The target is a DUF309 domain-containing protein from Verrucomicrobiota.

Target sequence: MSKGERISQFVRELEGDEVNPSGDVATHPFYRAFFRCWNEQRYYEAHDVLEQLWLNSDTEDDNFFKGLIQAAGAFVHLQKNFEHPTHAKHSRRLRPAVKLFELAEKNLSRFGPRHHALDVLALVDVLRATREKITDSDLKVNPWSPKTAPKVELSPRKN

Starting minibinder sequence: MSLFDAFLAADEEDLFEFRLSLLMEIDFAEEDGDDGGEEAEEARRRVKEILRELWPAYDRRER

Computed backbone of the complex, before any changes:
């Protein structure tokens, strides 16, 4: 079974067997699975699911999906740091997280305030606030914990 | 030695970081390109080619 097939099976188990009848990104099961994984603090899985969508995307949404992937990647770094704060490798994850936040903010800001049922401006604000807490502490404080993990919900507007 | 052989030798955490670094190359091409479009487009195409080659390698790592 290919990695793409394993990801498809994972998404089917998470979101159900629903086909994407509208062809709309906002209803695409991989796109929905990204946010469900994100809200469950499964950032590594969120990254993998959306990377699969990104590989098959056209140029219009390319930076939007890349920004989401980079945001999830930043939270992988914060989560690993939280879980293993004195580990030789994981204690140094705040710097790469800051870089990924910067890139995600830049790439996502092109699509604001809303895009594909996502309040992009709100997400960018969360990313910026998280990055600033890290940089204001001179890379010494990780603001992420299981209790403070940000949640993101898609808002199905008709536009 | 192929990219495939190097990929099989790398641990999963290094592969995660490698995939993210490839996306960053696209951002660098956007920032450093003279007209901003041609270099970024070429980088995007090449990064997607590399990532697509890695997916079959993932299948062979499966146990």
């Amino acid at each position: 079974m290919s990695k793409g097939e394993r990801i498809s099976q994972f998404v089917r188990e998470l979101e159900g067997d629903e086909v994407n009848p509208s062809g709309d990104v906002a209803t695409h099961p991989f796109y929905r699975a990204f946010f469900r994984c994100w809200n469950e603090q499964r950032y590594y899985e969120a990254h993998d699911v959306l990377e699969q969508l990104w590989l098959n995307s056209d140029t219009e949404d390319d930076n939007f999906f890349k920004g989401l992937i980079q945001a999830a990647g930043a939270f992988v770094h914060l989560q690993k740091n939280f879980e293993h704060p004195t580990h030789a490798k994981h204690s140094r994850r705040l710097r790469p997280a800051v870089k990924l936040f910067e890139l995600a903010e830049k790439n996502l800001s092109r699509f604001g305030p809303r895009h594909h049922a996502l309040d992009v401006l709100a997400l960018v604000d969360v990313l910026r606030a998280t990055r600033e807490k890290i940089t204001d502490s001179d890379l010494k404080v990780n603001p992420w914990s299981p209790k403070t993990a940000p949640k993101v919900e898609l808002s199905p507007r008709k536009n | 030695m192929s990219l495939f052989d190097a990929f099989l030798a790398a641990d999963e955490e290094d592969l995660f970081e490698f995939r993210l670094s490839l996306l960053m190359e696209i951002d660098f091409a956007e920032e450093d390109g003279d007209d901003g479009g041609e270099e970024a487009e070429e980088a995007r195409r090449r990064v997607k080619e590399i990532l697509r080659e890695l997916w079959p390698a993932y299948d062979r790592r499966e146990r």

All structures and binding changes described here come from computational prediction, not from laboratory measurement.

The first candidate carries R44K in the binder's third helix, where Arg44 packs against the target's Asp62 and forms a salt bridge with it. Predicted binding is about the same, and the starting design remains the running best. Lysine keeps both interactions, which suggests that either long, positive side chain can serve this aspartate.

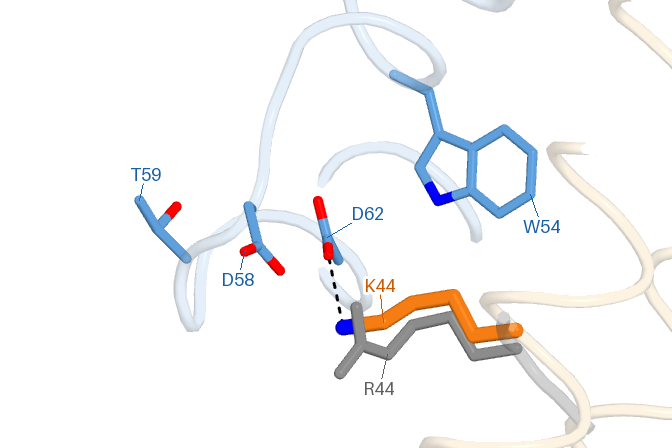
R44K is shown near the target's Trp54, Asp58, Thr59 and Asp62, with the old side chain in gray, the new one in orange and target residues in blue. Each close-up shows one of several predicted models, with close polar atoms joined by dashes; some don't hold up in repeat predictions, and the text doesn't count them.

L23V shortens a leucine in the binder's second helix that rests against the target's Trp54, Lys66 and Ile69. The candidate is a comparable predicted binder and is not adopted. Valine still reaches Trp54 and Lys66 but loses Ile69. Nearby, the binder's Met24 gains packing on the target's Leu100, while binder residues Leu20, Ile26 and Glu30 each give up a contact. The patch appears to tolerate a somewhat smaller hydrophobic residue.

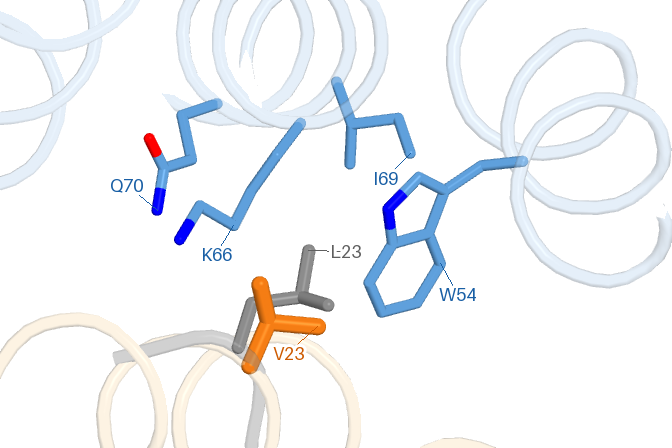
L23V is shown with the target's Trp54, Lys66, Ile69 and Gln70.

R19M replaces a second-helix arginine that forms salt bridges with the target's Asp48 and Glu51. The result is a far poorer predicted binder, and it is set aside. No reliable bound arrangement emerges, so there are no new contacts to interpret. Methionine offers length without charge, and probably leaves the two carboxylates without the partner they need.

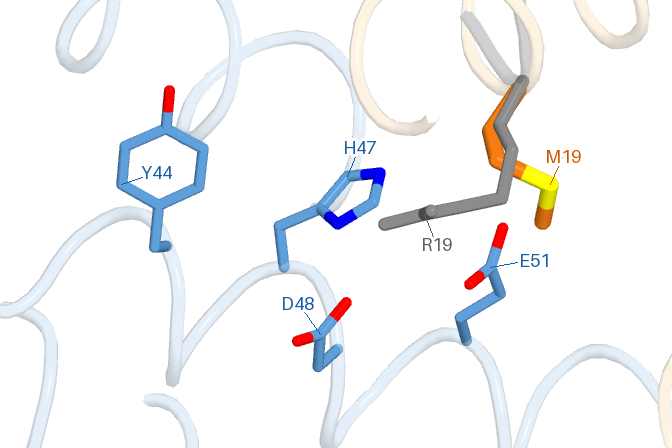
R19M is shown with the target's Tyr44, His47, Asp48 and Glu51.

Further along that helix, D27L removes an aspartate that forms a salt bridge with the target's Lys66, hydrogen bonds to Gln70 and Asn107, and packs on Leu103. This candidate is a much poorer predicted binder than the running best and is dropped. Its placement on the target is uncertain. Leucine might suit Leu103, but it cannot satisfy the three polar side chains, a likely cause of the loss.

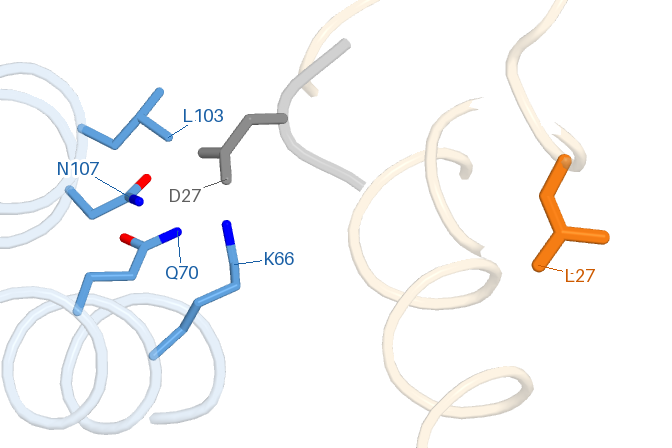
D27L is laid onto the earlier design's pose, beside the target's Lys66, Gln70, Leu103 and Asn107.

D59R reverses a charge near the end of the third helix. The binder's Asp59 lies against the target's N-terminus, packing on Ser2, hydrogen bonding to the backbone of Lys3 and pairing with Arg6. The candidate is a better predicted binder and becomes the running best. Arg59 trades those contacts for a salt bridge with the target's Glu15. Despite its several contacts, aspartate seems to be a less favorable occupant, though it is unclear whether its removal or the new pairing matters more.

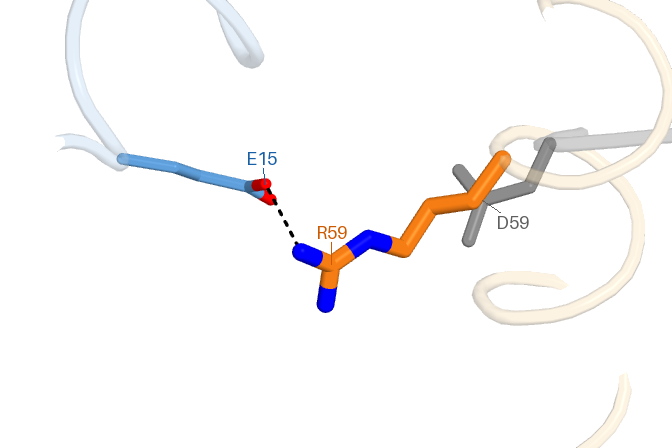
D59R is shown with the target's Glu15, with the old binder laid onto the new pose.

E17S shortens a second-helix glutamate that pairs with the target's Lys89 in the running best. Predicted binding hardly moves, so Glu17 stays. Serine makes no lasting contact with the target. The salt bridge may be dispensable because the binder's acidic Glu13 and Asp14 lie near the same basic patch.

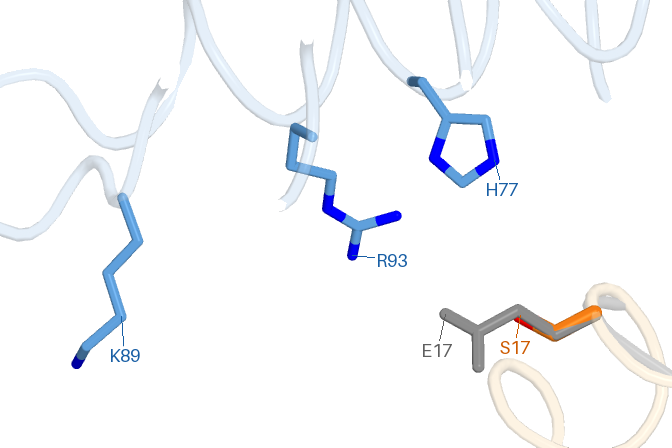
E17S is shown with the target's His77, Lys89 and Arg93.

R19N/R52M changes two binder arginines. Arg19 bridges the target's Asp48 and Glu51, while Arg52, in the third helix, packs on the target's Leu55 and hydrogen bonds to its backbone. Together they give a far poorer predicted binder, which is discarded. Asn19 manages only a hydrogen bond to Glu51, Met52 keeps only the packing, and the binder's Val47 loses the target's Trp54. Given R19M, the missing charge at position 19 is the likelier cause, but the two effects are not separated.

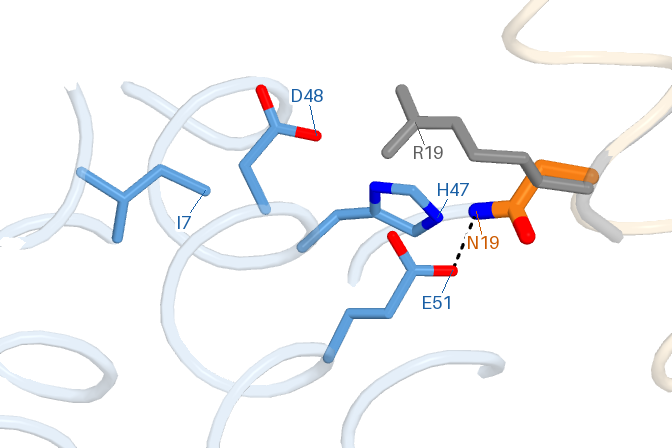
R19N is shown with the target's Ile7, His47, Asp48 and Glu51.

In R19T/R44W, the binder gives up the arginine that pairs with the target's Asp48 and Glu51 along with the one that pairs with Asp62. This too is a much poorer predicted binder, and the running best stands. The prediction finds no dependable way to dock it. Threonine is short and neutral, which could be enough to explain the decline, so the effect of tryptophan remains unknown.

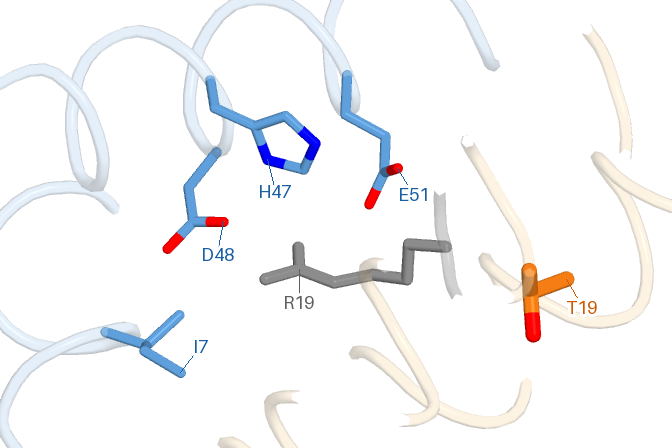
R19T is laid onto the earlier design's pose, beside the target's Ile7, His47, Asp48 and Glu51.

R59V/E62S alters the binder's C-terminal end, where Arg59 pairs with the target's Glu15 and Glu62 lies against the target's Glu5 and Ser8. The candidate is neither a better nor a poorer predicted binder, and is not kept. Neither new residue holds a consistent target contact. The Glu15 bridge thus looks optional, and the earlier gain from D59R may owe more to removing aspartate, although the accompanying E62S clouds that comparison.

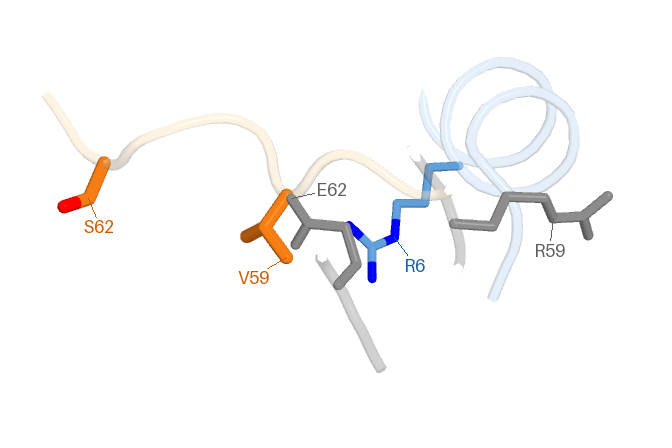
R59V/E62S is shown with the target's Arg6, with the old binder laid onto the new pose.

K48F puts an aromatic ring in the third helix. The binder's Lys48 packs on the target's Trp54 and Leu55, hydrogen bonds to the backbone of Trp54 and Ser57, and forms a salt bridge with Asp62. The candidate is a poorer predicted binder, so lysine is retained. Phenylalanine preserves the packing but none of the polar interactions, and the binder's Val47 and Arg52 lose their packing on Trp54 and Leu55, respectively. Lysine probably fits because its carbon chain covers the hydrophobic surface while its amine meets the carbonyls and carboxylate at the end of a target helix.

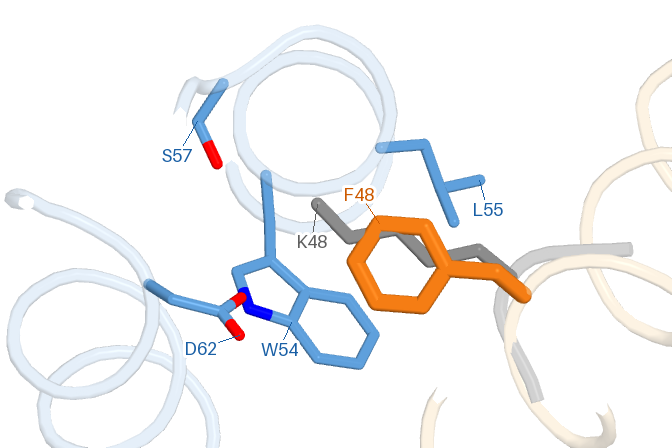
K48F is shown with the target's Trp54, Leu55, Ser57 and Asp62.

L8Y falls in the binder's first helix, at a leucine with no regular target contact. Predicted binding is essentially unchanged, and the substitution is left out. Tyrosine does not engage the target either, consistent with a position outside the interface.

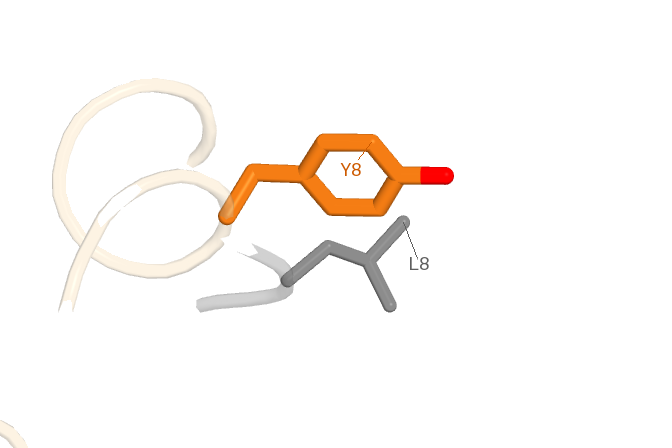
L8Y is shown with no target residue close enough to be drawn.

E12L/L23Y combines two second-helix substitutions. The binder's Glu12 packs on the target's Tyr44, and Leu23 sits on Trp54, Lys66 and Ile69. The pair yields a far poorer predicted binder and is not carried forward. Leu12 touches the target's Lys3 instead. Tyr23 keeps leucine's partners, adds packing on His47 and Glu51, and hydrogen bonds to Glu51, while the binder's Leu20 gains the target's Gly73. These added contacts do not explain the decline. Tyrosine may crowd a glutamate that the binder's Arg19 also uses, but E12L could equally be responsible.

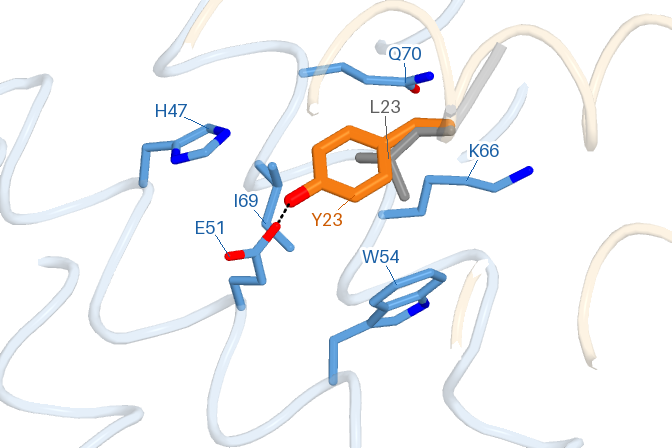
L23Y is shown with the target's His47, Glu51, Trp54, Lys66, Ile69 and Gln70.

R52K exchanges one basic residue for another where the binder's Arg52 packs on the target's Leu55 and hydrogen bonds to its backbone. The candidate comes out about level as a predicted binder, and arginine stays. Lysine keeps the packing without the hydrogen bond. That bond seems to contribute little, which further points to position 19 in the R19N/R52M result.

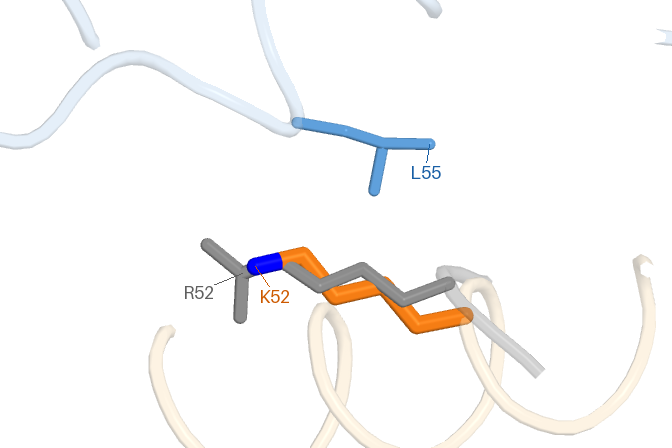
R52K is shown with the target's Leu55.

E13D trims one methylene from a second-helix glutamate that forms salt bridges with the target's Lys89 and Arg93. This makes a better predicted binder, which takes over as the running best with D59R still in place. Asp13 keeps both bridges and adds a hydrogen bond to the target's Tyr44. The binder's Glu12 also gains a hydrogen bond to the backbone of the target's Gly4, and its Trp55 gains one to the target's Glu51. A shorter, less flexible acid may seat this end of the helix more closely.

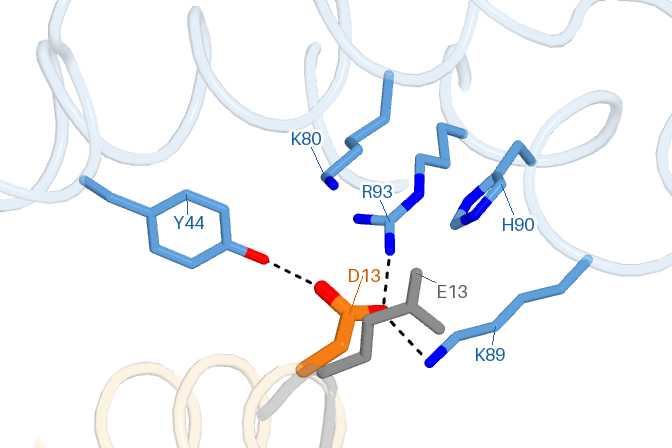
E13D is shown with the target's Tyr44, Lys80, Lys89, His90 and Arg93.

R19L/L23V changes adjacent turns of the second helix. The binder's Arg19 now hydrogen bonds to the target's His47 as well as bridging Asp48 and Glu51, and Leu23 still packs on Trp54, Lys66 and Ile69. The candidate is a far poorer predicted binder and is passed over. It has no trustworthy bound structure. Since L23V alone was tolerated in the starting design, the loss of arginine is the probable cause.

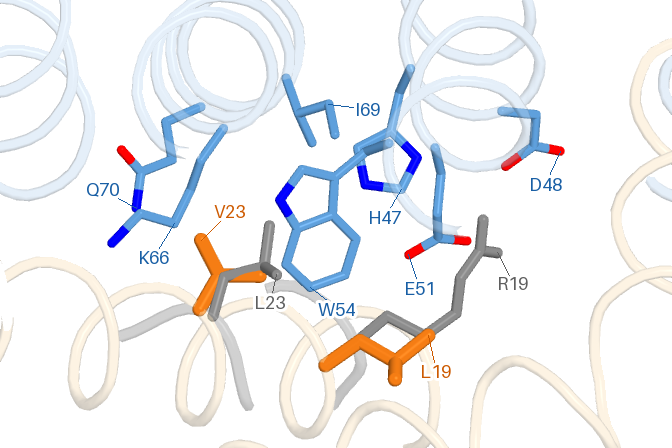
R19L/L23V is laid onto the earlier design's pose, beside the target's His47, Asp48, Glu51, Trp54, Lys66, Ile69 and Gln70.

F7I/W55R replaces two aromatic binder residues. Phe7, in the first helix, has no sustained target contact, while Trp55, in the third, packs on the target's Asp48 and Gln52 and hydrogen bonds to Glu51. The candidate is a better predicted binder, and both substitutions enter the running best. Ile7 stays clear of the target. Arg55 forms salt bridges with Asp48 and Glu51, hydrogen bonds to the Asp48 backbone and to Gln52, and packs on Gln52. The binder's Tyr58 gains a hydrogen bond to Glu51, and its Leu20 shifts from the target's His47 to Gln70. The binder's Asp13 and Glu62 lose contact with the target's Tyr44 and Glu5, respectively. Another positive charge at the acidic pair is a plausible explanation, but an indirect contribution from F7I cannot be excluded.

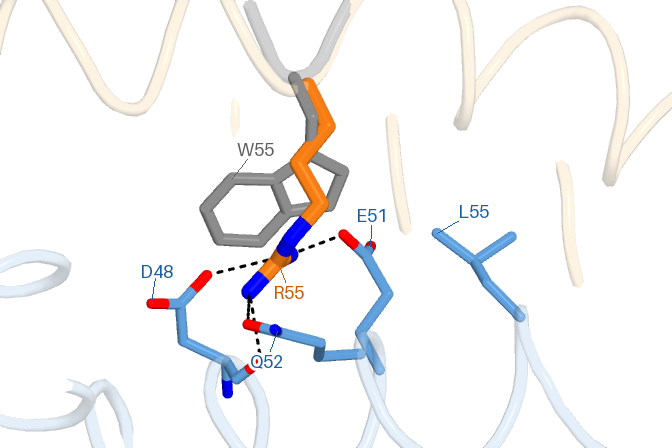
W55R is shown with the target's Asp48, Glu51, Gln52 and Leu55.

E30Q neutralizes a second-helix glutamate that only grazes the target's Asn63, Lys66 and Asn107. Predicted binding remains similar, and the running best is unchanged. Gln30 hydrogen bonds to Asn63, but neither that bond nor the original charge seems to count for much at this edge of the interface.

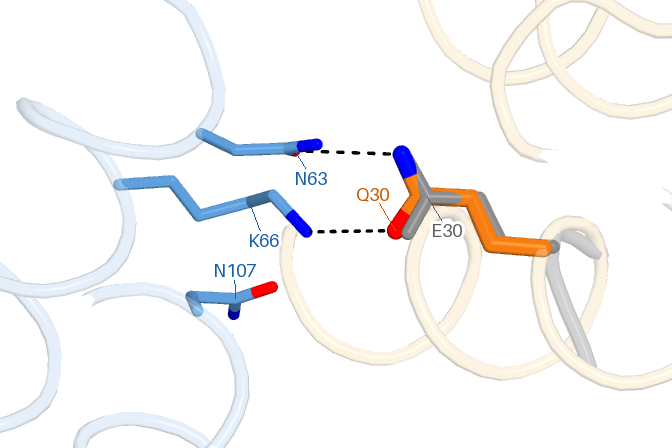
E30Q is shown with the target's Asn63, Lys66 and Asn107.

The best design overall carries F7I/E13D/W55R/D59R. It is a far better predicted binder than the starting design, and its interface is modelled with confidence.

Final sequence: MSLFDAILAADEDDLFEFRLSLLMEIDFAEEDGDDGGEEAEEARRRVKEILRELRPAYRRRER

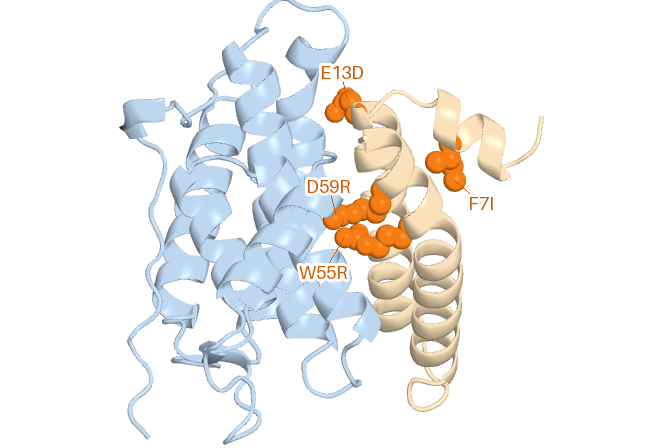
The whole final complex is shown with the target in pale blue, the binder in pale orange and the side chains that differ from the start as orange spheres.

Above all, the predictions favor positive charge facing the target's Asp48 and Glu51. Every candidate lacking the binder's Arg19 is a much poorer predicted binder, and in the final design Arg55 and Arg59 join it at this patch. They also favor binder Asp27 against the target's Lys66, Gln70 and Asn107, binder Lys48 against the target's Asp62 and nearby backbone, and aspartate over glutamate at binder position 13, facing the target's Lys89 and Arg93.

Among these polar anchors, the binder's Phe16, Leu20, Leu23 and Met24 supply hydrophobic packing. Leucine or valine suits position 23, tyrosine there is suspect, and the other three positions are untested. Binder positions 8, 17, 30, 44 and 52 tolerate the single substitutions tried. The predictions argue against a neutral residue at 19, a hydrophobic replacement at 27 or 48, and a return to aspartate at 59.